User: The target is a toxin from Polymorphobacter: MTRYILSPLARADLDNIWEHTTKRWDDDQAETYLRMIQAAIDAVAANPRLGRLYDKVRAGYRRYRAGSHLIMYRETSDAIDIVRVLHEKMDIGSHLPDLS
The starting design is a nanobody: QVKLQESGGGLVQPGESLTLSCAVSVRGFRSYILGWYRQAPGKQREMVASIAGDGSTNYLDSVKGRFTVSRDNTKNTVKLQMNSLKPEDTAIYYCNARHSLPIGRRDYWGQGTQVTVSS

Backbone model:
């Protein structure tokens, strides 16, 4: 099963990453980075247990590193929900929505 | 951020040719799939032709052999050469850009250019 859903917040995160990388790097470097993020999302969709459990901070979340970013996700009944894609230096807990 | 401007539409007789052009204002143009869509009154918008960054193309069956899509990655333009035009080709033609990666997918549209084929 390789299905995933990008939350609205994760979509915005990815748009921001694309915008920043294309401003700071040449187009080939920015494209390579985005492809690496895509590959990481595909990997956790294929095997949701690849990411480290993040239960101590937010129950139900896992995190998976893609370059300088962390893919924050959770499993649903039919797919994984990609909730955020946050820079590794951000305070991750403060940027995750409540799951309750 | 992505802006598209079409040109080249007009009124022609059956059998004649037109070339549509679209200027695309975007960084990373090579990473976008470019396309031409059309919409006739009362019909759904349909894909006419697309061209990926590597030059691979797809065409609506009814236009194969008559229409040719091309792109210039140095000028950030995409063109549609329309030969042997028929009344059924009458429509508003829209330029479209879409990033090739699923996580970057967003459709960007031009305002459209009218093509009218009449006898």
């Amino acid at each position: 099963m390789t299905r995933y859903i990008l939350s609205p917040l994760a979509r915005a995160d990815l748009d921001n990453i694309w915008e920043h990388t294309t401003k700071r790097w040449d187009d080939d470097q920015a494209e390579t980075y985005l492809r690496m993020i895509q590959a990481a999302i595909d990997a956790v969709a294929a095997n949701p247990r690849l990411g480290r459990l993040y239960d101590k901070v937010r129950a139900g979340y896992r995190r998976y590193r893609a370059g300088s970013h962390l893919i924050m996700y959770r499993e649903t009944s039919d797919a994984i929900d990609i909730v955020r894609v946050l820079h590794e230096k951000m305070d991750i807990g403060s940027h995750l929505p409540d799951l309750s | 951020q992505v802006k598209l401007q079409e040109s080249g539409g007009g009124l022609v007789q059956p059998g004649e040719s037109l070339t549509l052009s679209c200027a695309v204002s975007v960084r990373g143009f090579r990473s976008y799939i470019l396309g031409w869509y059309r919409q006739a009154p009362g019909k759904q918008r349909e894909m006419v032709a697309s061209i990926a960054g590597d030059g691979s193309t797809n065409y609506l069956d009814s236009v194969k052999g008559r229409f040719t899509v091309s792109r210039d990655n140095t000028k950030n333009t995409v063109k549609l050469q329309m030969n042997s035009l028929k009344p059924e080709d009458t429509a508003i033609y829209y330029c479209n850009a879409r990033h090739s990666l699923p996580i970057g997918r967003r459709d960007y549209w031009g305002q459209g250019t009218q093509v009218t084929v009449s006898s």
How does it sit?

Expert: It lies mainly against the target's helices. Numbering runs sequentially along each chain. In the binder's CDR1, R27 and G28 meet target D27, S31 hydrogen-bonds to target E31, and Y32 to target W18. In CDR3, H99 rests on target W18, residues L101 to I103 cover a patch around target L34 and Q38, and R106 pairs with target D15. Every structure and binding effect here is computed, not measured.

User: Is R27K predicted to be a help, a hindrance, or neither?

Expert: Neither, really, so the parent sequence stays. Arginine forms a salt bridge with target D27 and hydrogen-bonds to the backbone of target T22. Lysine keeps the charge but only leans on D27, suggesting those bonds are dispensable.

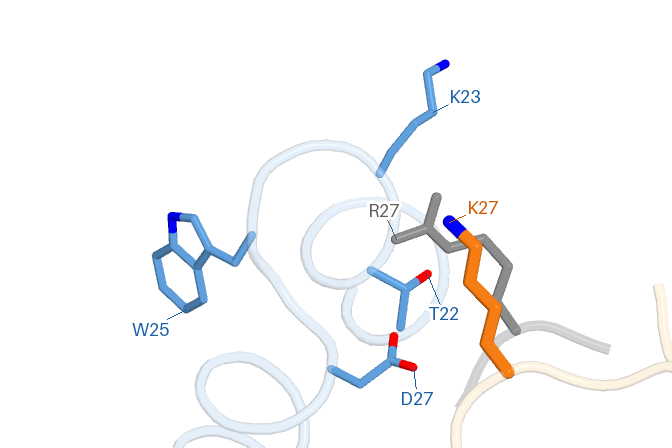
R27K beside target T22, K23 and D27, with the old side chain gray, the new one orange and target residues blue. These views use one predicted model apiece and draw its polar contacts as dashes; the discussion ignores those that don't recur across predictions.

User: Could L101W/R106H boost predicted affinity?

Expert: No, it is predicted to reduce binding sharply. The parent's L101 lies against target L34 and R35, and R106 pairs with target D15, but this candidate has no reliable placement. Tryptophan's bulk or the lost charge could be responsible.

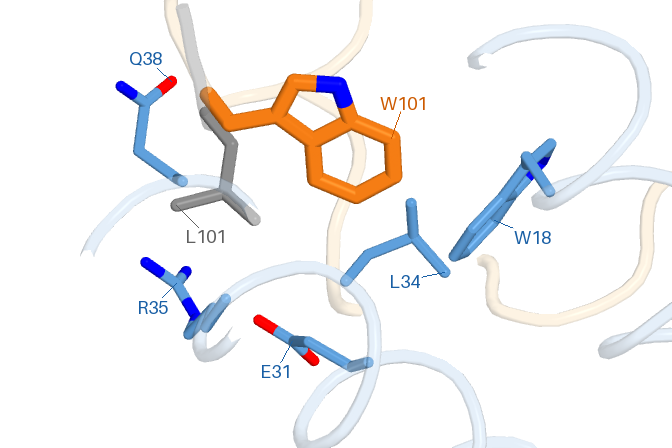
L101W near target L34, R35 and Q38.

User: Does I103T sacrifice predicted binding strength?

Expert: Yes, predicted strength is sacrificed. Isoleucine nestles among target L14, L34, I37 and Q38, while with threonine the model cannot settle on a pose. A smaller, polar side chain probably serves this largely hydrophobic patch poorly.

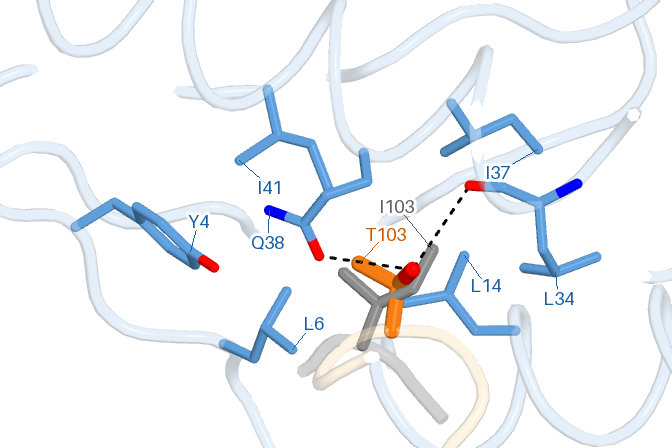
I103T among target L14, L34, I37 and Q38.

User: Is G28L/G104L predicted to improve on the parent sequence?

Expert: Yes, an improvement, and it becomes the parent sequence. In CDR1, L28 trades glycine's backbone hydrogen bond to target D27 for packing against D27 and E31. In CDR3, L104 reaches target W18 and L34, where glycine has no lasting contact, and binder I103 gains target L6. Burying more nonpolar surface plausibly helps, though either replacement could be responsible.

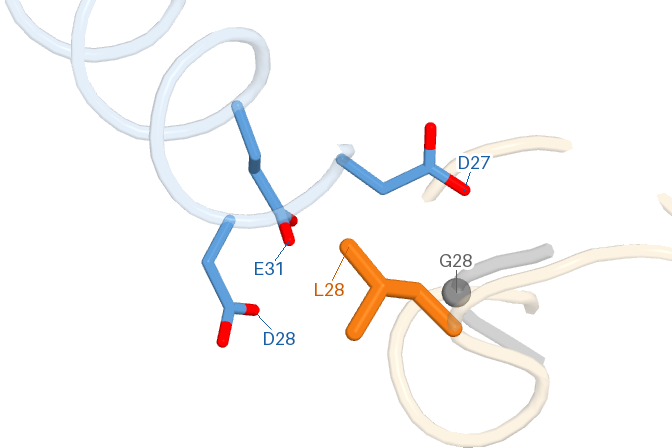
G28L near target D27, D28 and E31, with the old binder laid onto the new pose.

User: Is L28G/S100P a stronger binder in the predictions?

Expert: Yes, it is modelled as stronger, and both replacements carry forward with L104. The restored G28 only grazes the target, and P100 loses serine's faint touch on target R35. However, binder S31 and Y32 now press against target W18, while R27 exchanges its salt bridge for contact with target K23. The loops may simply seat better, and L28 appears unnecessary.

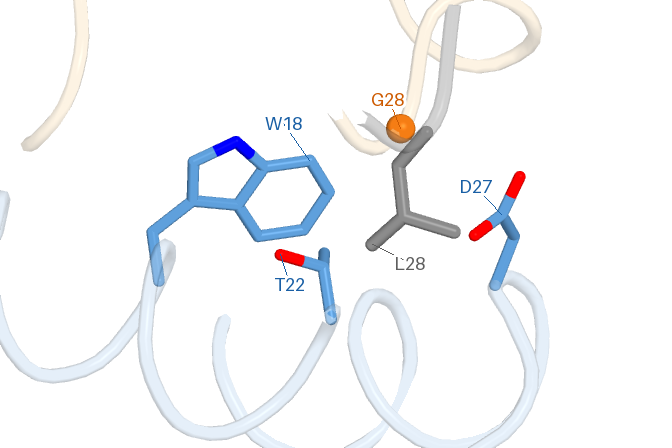
L28G near target W18, T22 and D27, with the old binder laid onto the new pose.

User: What is the predicted verdict on G28Y/R30Y?

Expert: A major hindrance. Y28 reaches target D27, but Y30 gives up the salt bridge that the parent's R30 makes with target D28. Binder S31 also loses target W18 and E31. The lost charge and added bulk may together unseat CDR1.

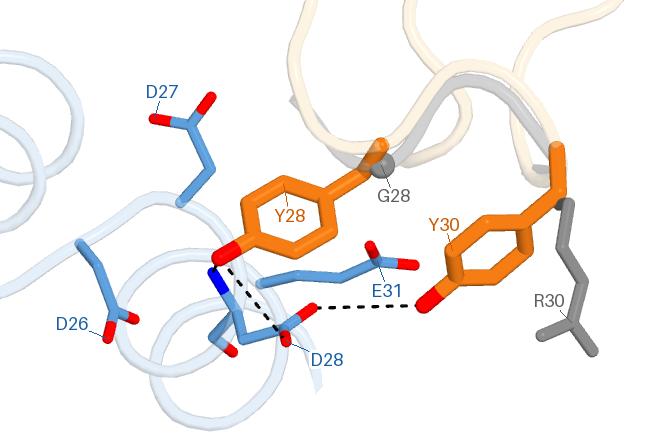
G28Y/R30Y near target D27, D28 and E31, with the old binder laid onto the new pose.

User: Could Y32K raise computed affinity?

Expert: No, predicted binding falls steeply. Tyrosine both packs against target W18 and hydrogen-bonds to it, whereas lysine hardly reaches it, and binder S31 loses its W18 contact too. A flexible, charged chain seems a poor substitute for the aromatic ring.

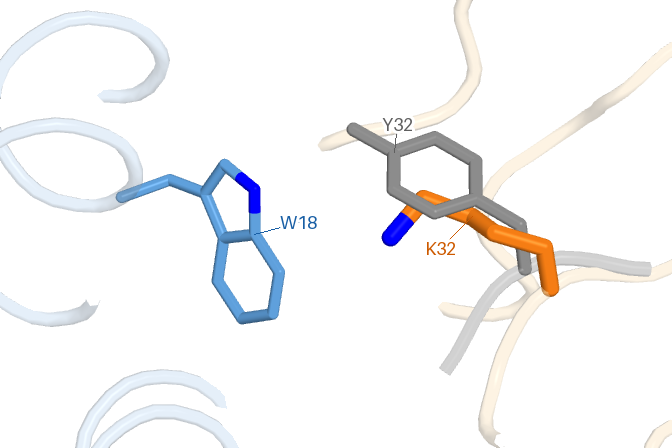
Y32K beside target W18.

User: Does R30K/H99R cost modelled binding strength?

Expert: Yes, the predicted cost is large. R99 keeps histidine's contact with target W18 and adds salt bridges to target D15 and E19. But K30 loses the bridge to target D28, and binder Y32 lets go of W18. The new charge pairs apparently cannot compensate.

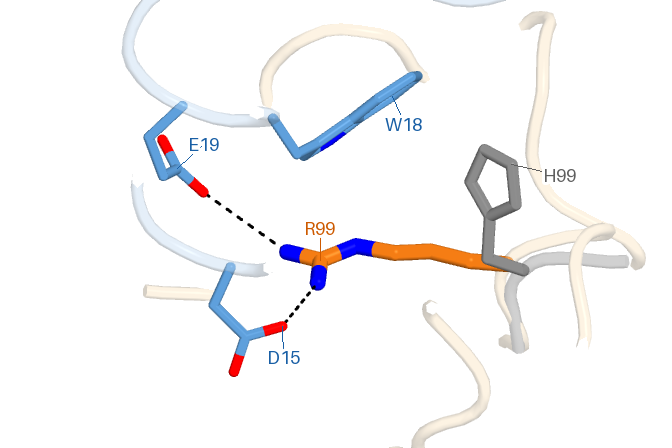
H99R near target D15, W18 and E19.

User: Is P100A expected to beat the parent sequence?

Expert: Yes, an improvement, and it becomes the parent sequence. Neither proline nor alanine holds a steady target contact, but binder I103 now reaches target Y4. Removing proline's backbone constraint may let CDR3 settle more fully.

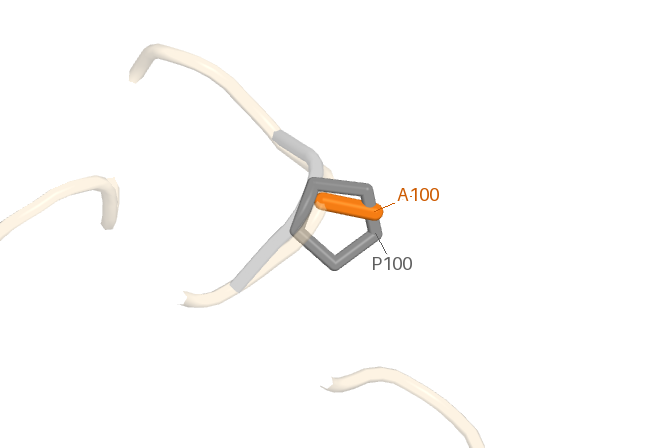
P100A, with no target residue close enough to be drawn.

User: Is R30M/L104F expected to bind more strongly?

Expert: No, it is predicted to be much weaker. F104 touches target L14, W18 and L34, just as leucine does. Uncharged M30 loses the bridge to target D28, and binder Y32 comes off W18. Either the missing charge or crowding by the larger ring could explain the drop.

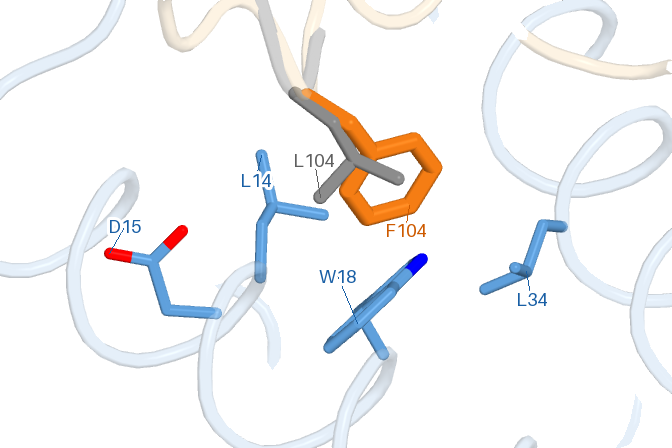
L104F among target L14, W18 and L34.

User: Would G28R/I103N help or hinder?

Expert: It is predicted to hinder badly, leaving no dependable pose. Arginine puts a long chain where glycine skims target W18, T22 and D27. Polar asparagine replaces an isoleucine lodged among target Y4, L6, L14 and I37. The latter change echoes I103T, though its share is uncertain.

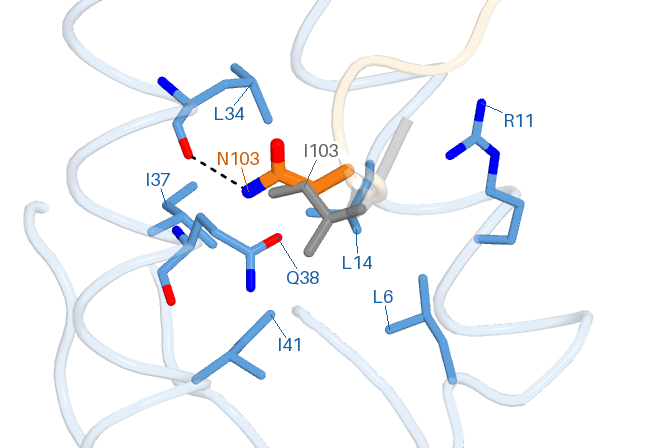
I103N near target L6, L14, I37 and Q38.

User: Could S31T boost predicted binding?

Expert: No, it is expected to reduce binding. Threonine still touches target W18 and E31 but lacks serine's hydrogen bond to E31, and binder Y32 stops packing on W18. The extra methyl group may be too much for this spot.

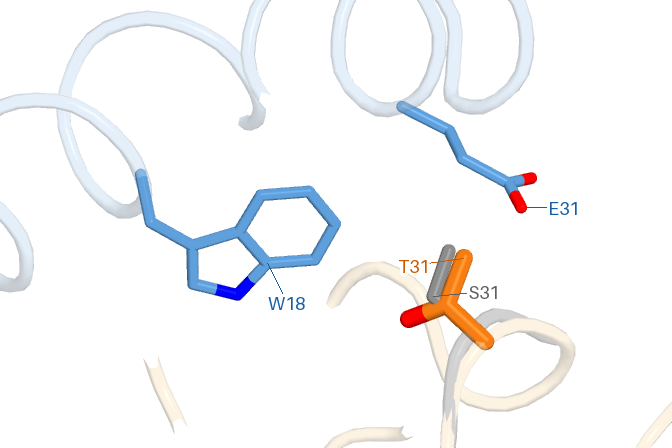
S31T beside target W18 and E31.

User: Does G28S/R30K give up any computed strength?

Expert: Yes, predicted strength drops. S28 sits more firmly than glycine against target W18 and D27, but K30 again fails to pair with target D28, so positive charge alone seems insufficient. Binder Y32 also loses its packing on W18, and I103 its reach to target Y4.

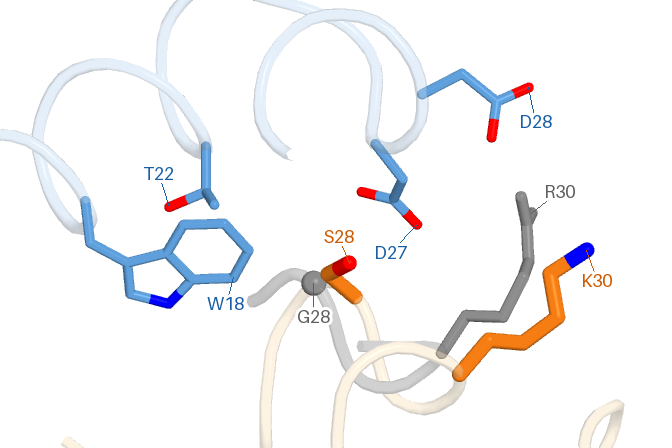
G28S/R30K near target W18, D27 and D28.

User: Is R106Q predicted to outdo the parent sequence?

Expert: No, they are roughly equal, and the parent sequence stays. Glutamine loses arginine's salt bridge to target D15 without gaining another contact, so that bridge appears to add little. This casts suspicion on tryptophan in L101W/R106H, without isolating it.

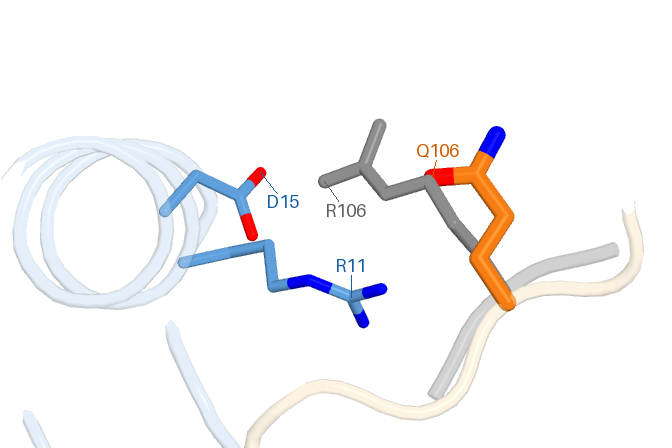
R106Q near target R11 and D15.

User: Is R30F/I103T modelled as a stronger binder?

Expert: No, it is far weaker in the predictions. F30 merely brushes target E31 and loses the bridge to target D28. T103 keeps most of isoleucine's contacts and adds a hydrogen bond to target Q38, but misses target I37. Both replacements may contribute, since I103T also fares worse alone.

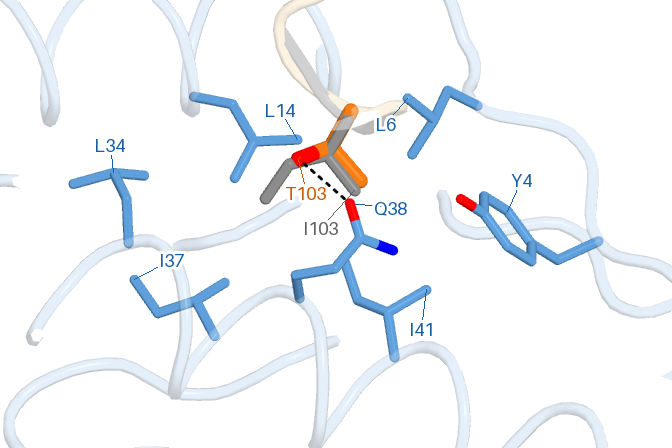
I103T among target Y4, L6, L14, I37 and Q38.

User: What is the verdict on F29Y/H99M?

Expert: A predicted hindrance. Position 29 still only grazes target D27, and M99 rests on target W18 as histidine does. Yet binder Y32 loses W18, I103 loses target Y4, and R105 approaches the like-charged target R11. These indirect shifts may explain the decline, as the replaced residues' own contacts do not.

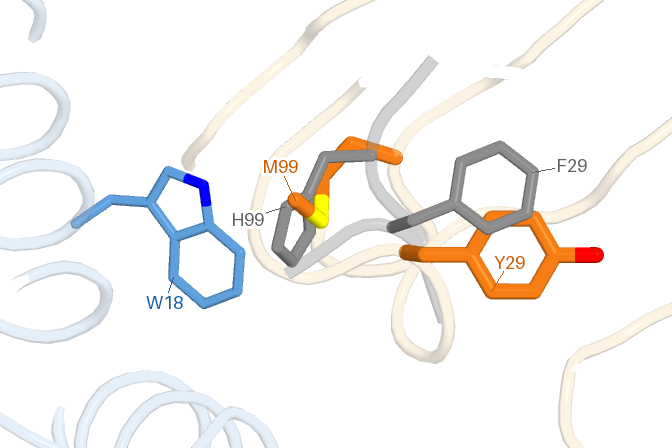
F29Y/H99M near target W18.

User: Could S31D/I103H increase predicted affinity?

Expert: No, computed binding drops severely, and no credible pose emerges. Aspartate puts a negative charge where serine hydrogen-bonds to acidic target E31, and histidine brings a polar ring to isoleucine's patch around target L14 and I37. Either could be disruptive.

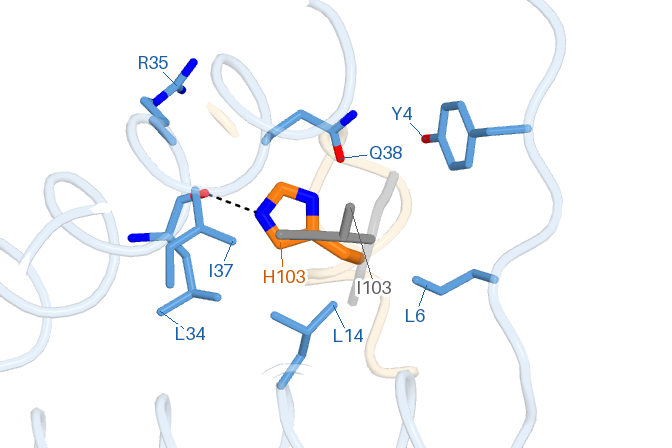
I103H near target L6, L14, I37 and Q38.

User: Which design comes out best?

Expert: The candidate from P100A, which is S100A/G104L relative to the start. It is predicted to bind far better than the starting design, with a confidently modelled interface.
Its sequence is: QVKLQESGGGLVQPGESLTLSCAVSVRGFRSYILGWYRQAPGKQREMVASIAGDGSTNYLDSVKGRFTVSRDNTKNTVKLQMNSLKPEDTAIYYCNARHALPILRRDYWGQGTQVTVSS

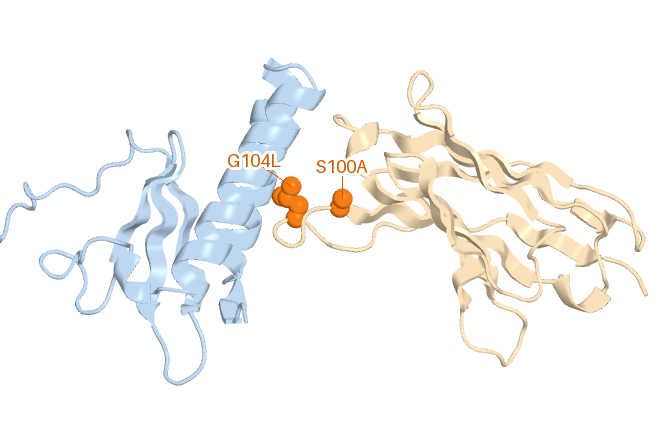
The whole final complex, with the target pale blue, the binder pale orange and side chains that differ from the start as orange spheres.

User: What does this target want from a binder?

Expert: The predictions favor aliphatic side chains in CDR3: I103 against target Y4, L6, L14 and I37, L104 against target L14, W18 and L34, and L101 beside target L34 and R35. At binder position 100, alanine does better than proline, apparently through loop shape.

Around target W18, they favor the binder's aromatic Y32 and H99, with a small S31 that also hydrogen-bonds to target E31. They favor glycine at binder position 28 and arginine at 30, paired with target D28, though the evidence for both, and for L101 and H99, comes from combined replacements. Binder R27 and R106 are more forgiving.

The predictions argue against polar residues at binder position 103, lysine at 32, threonine at 31, and extra contacts gained at the expense of Y32's hold on target W18.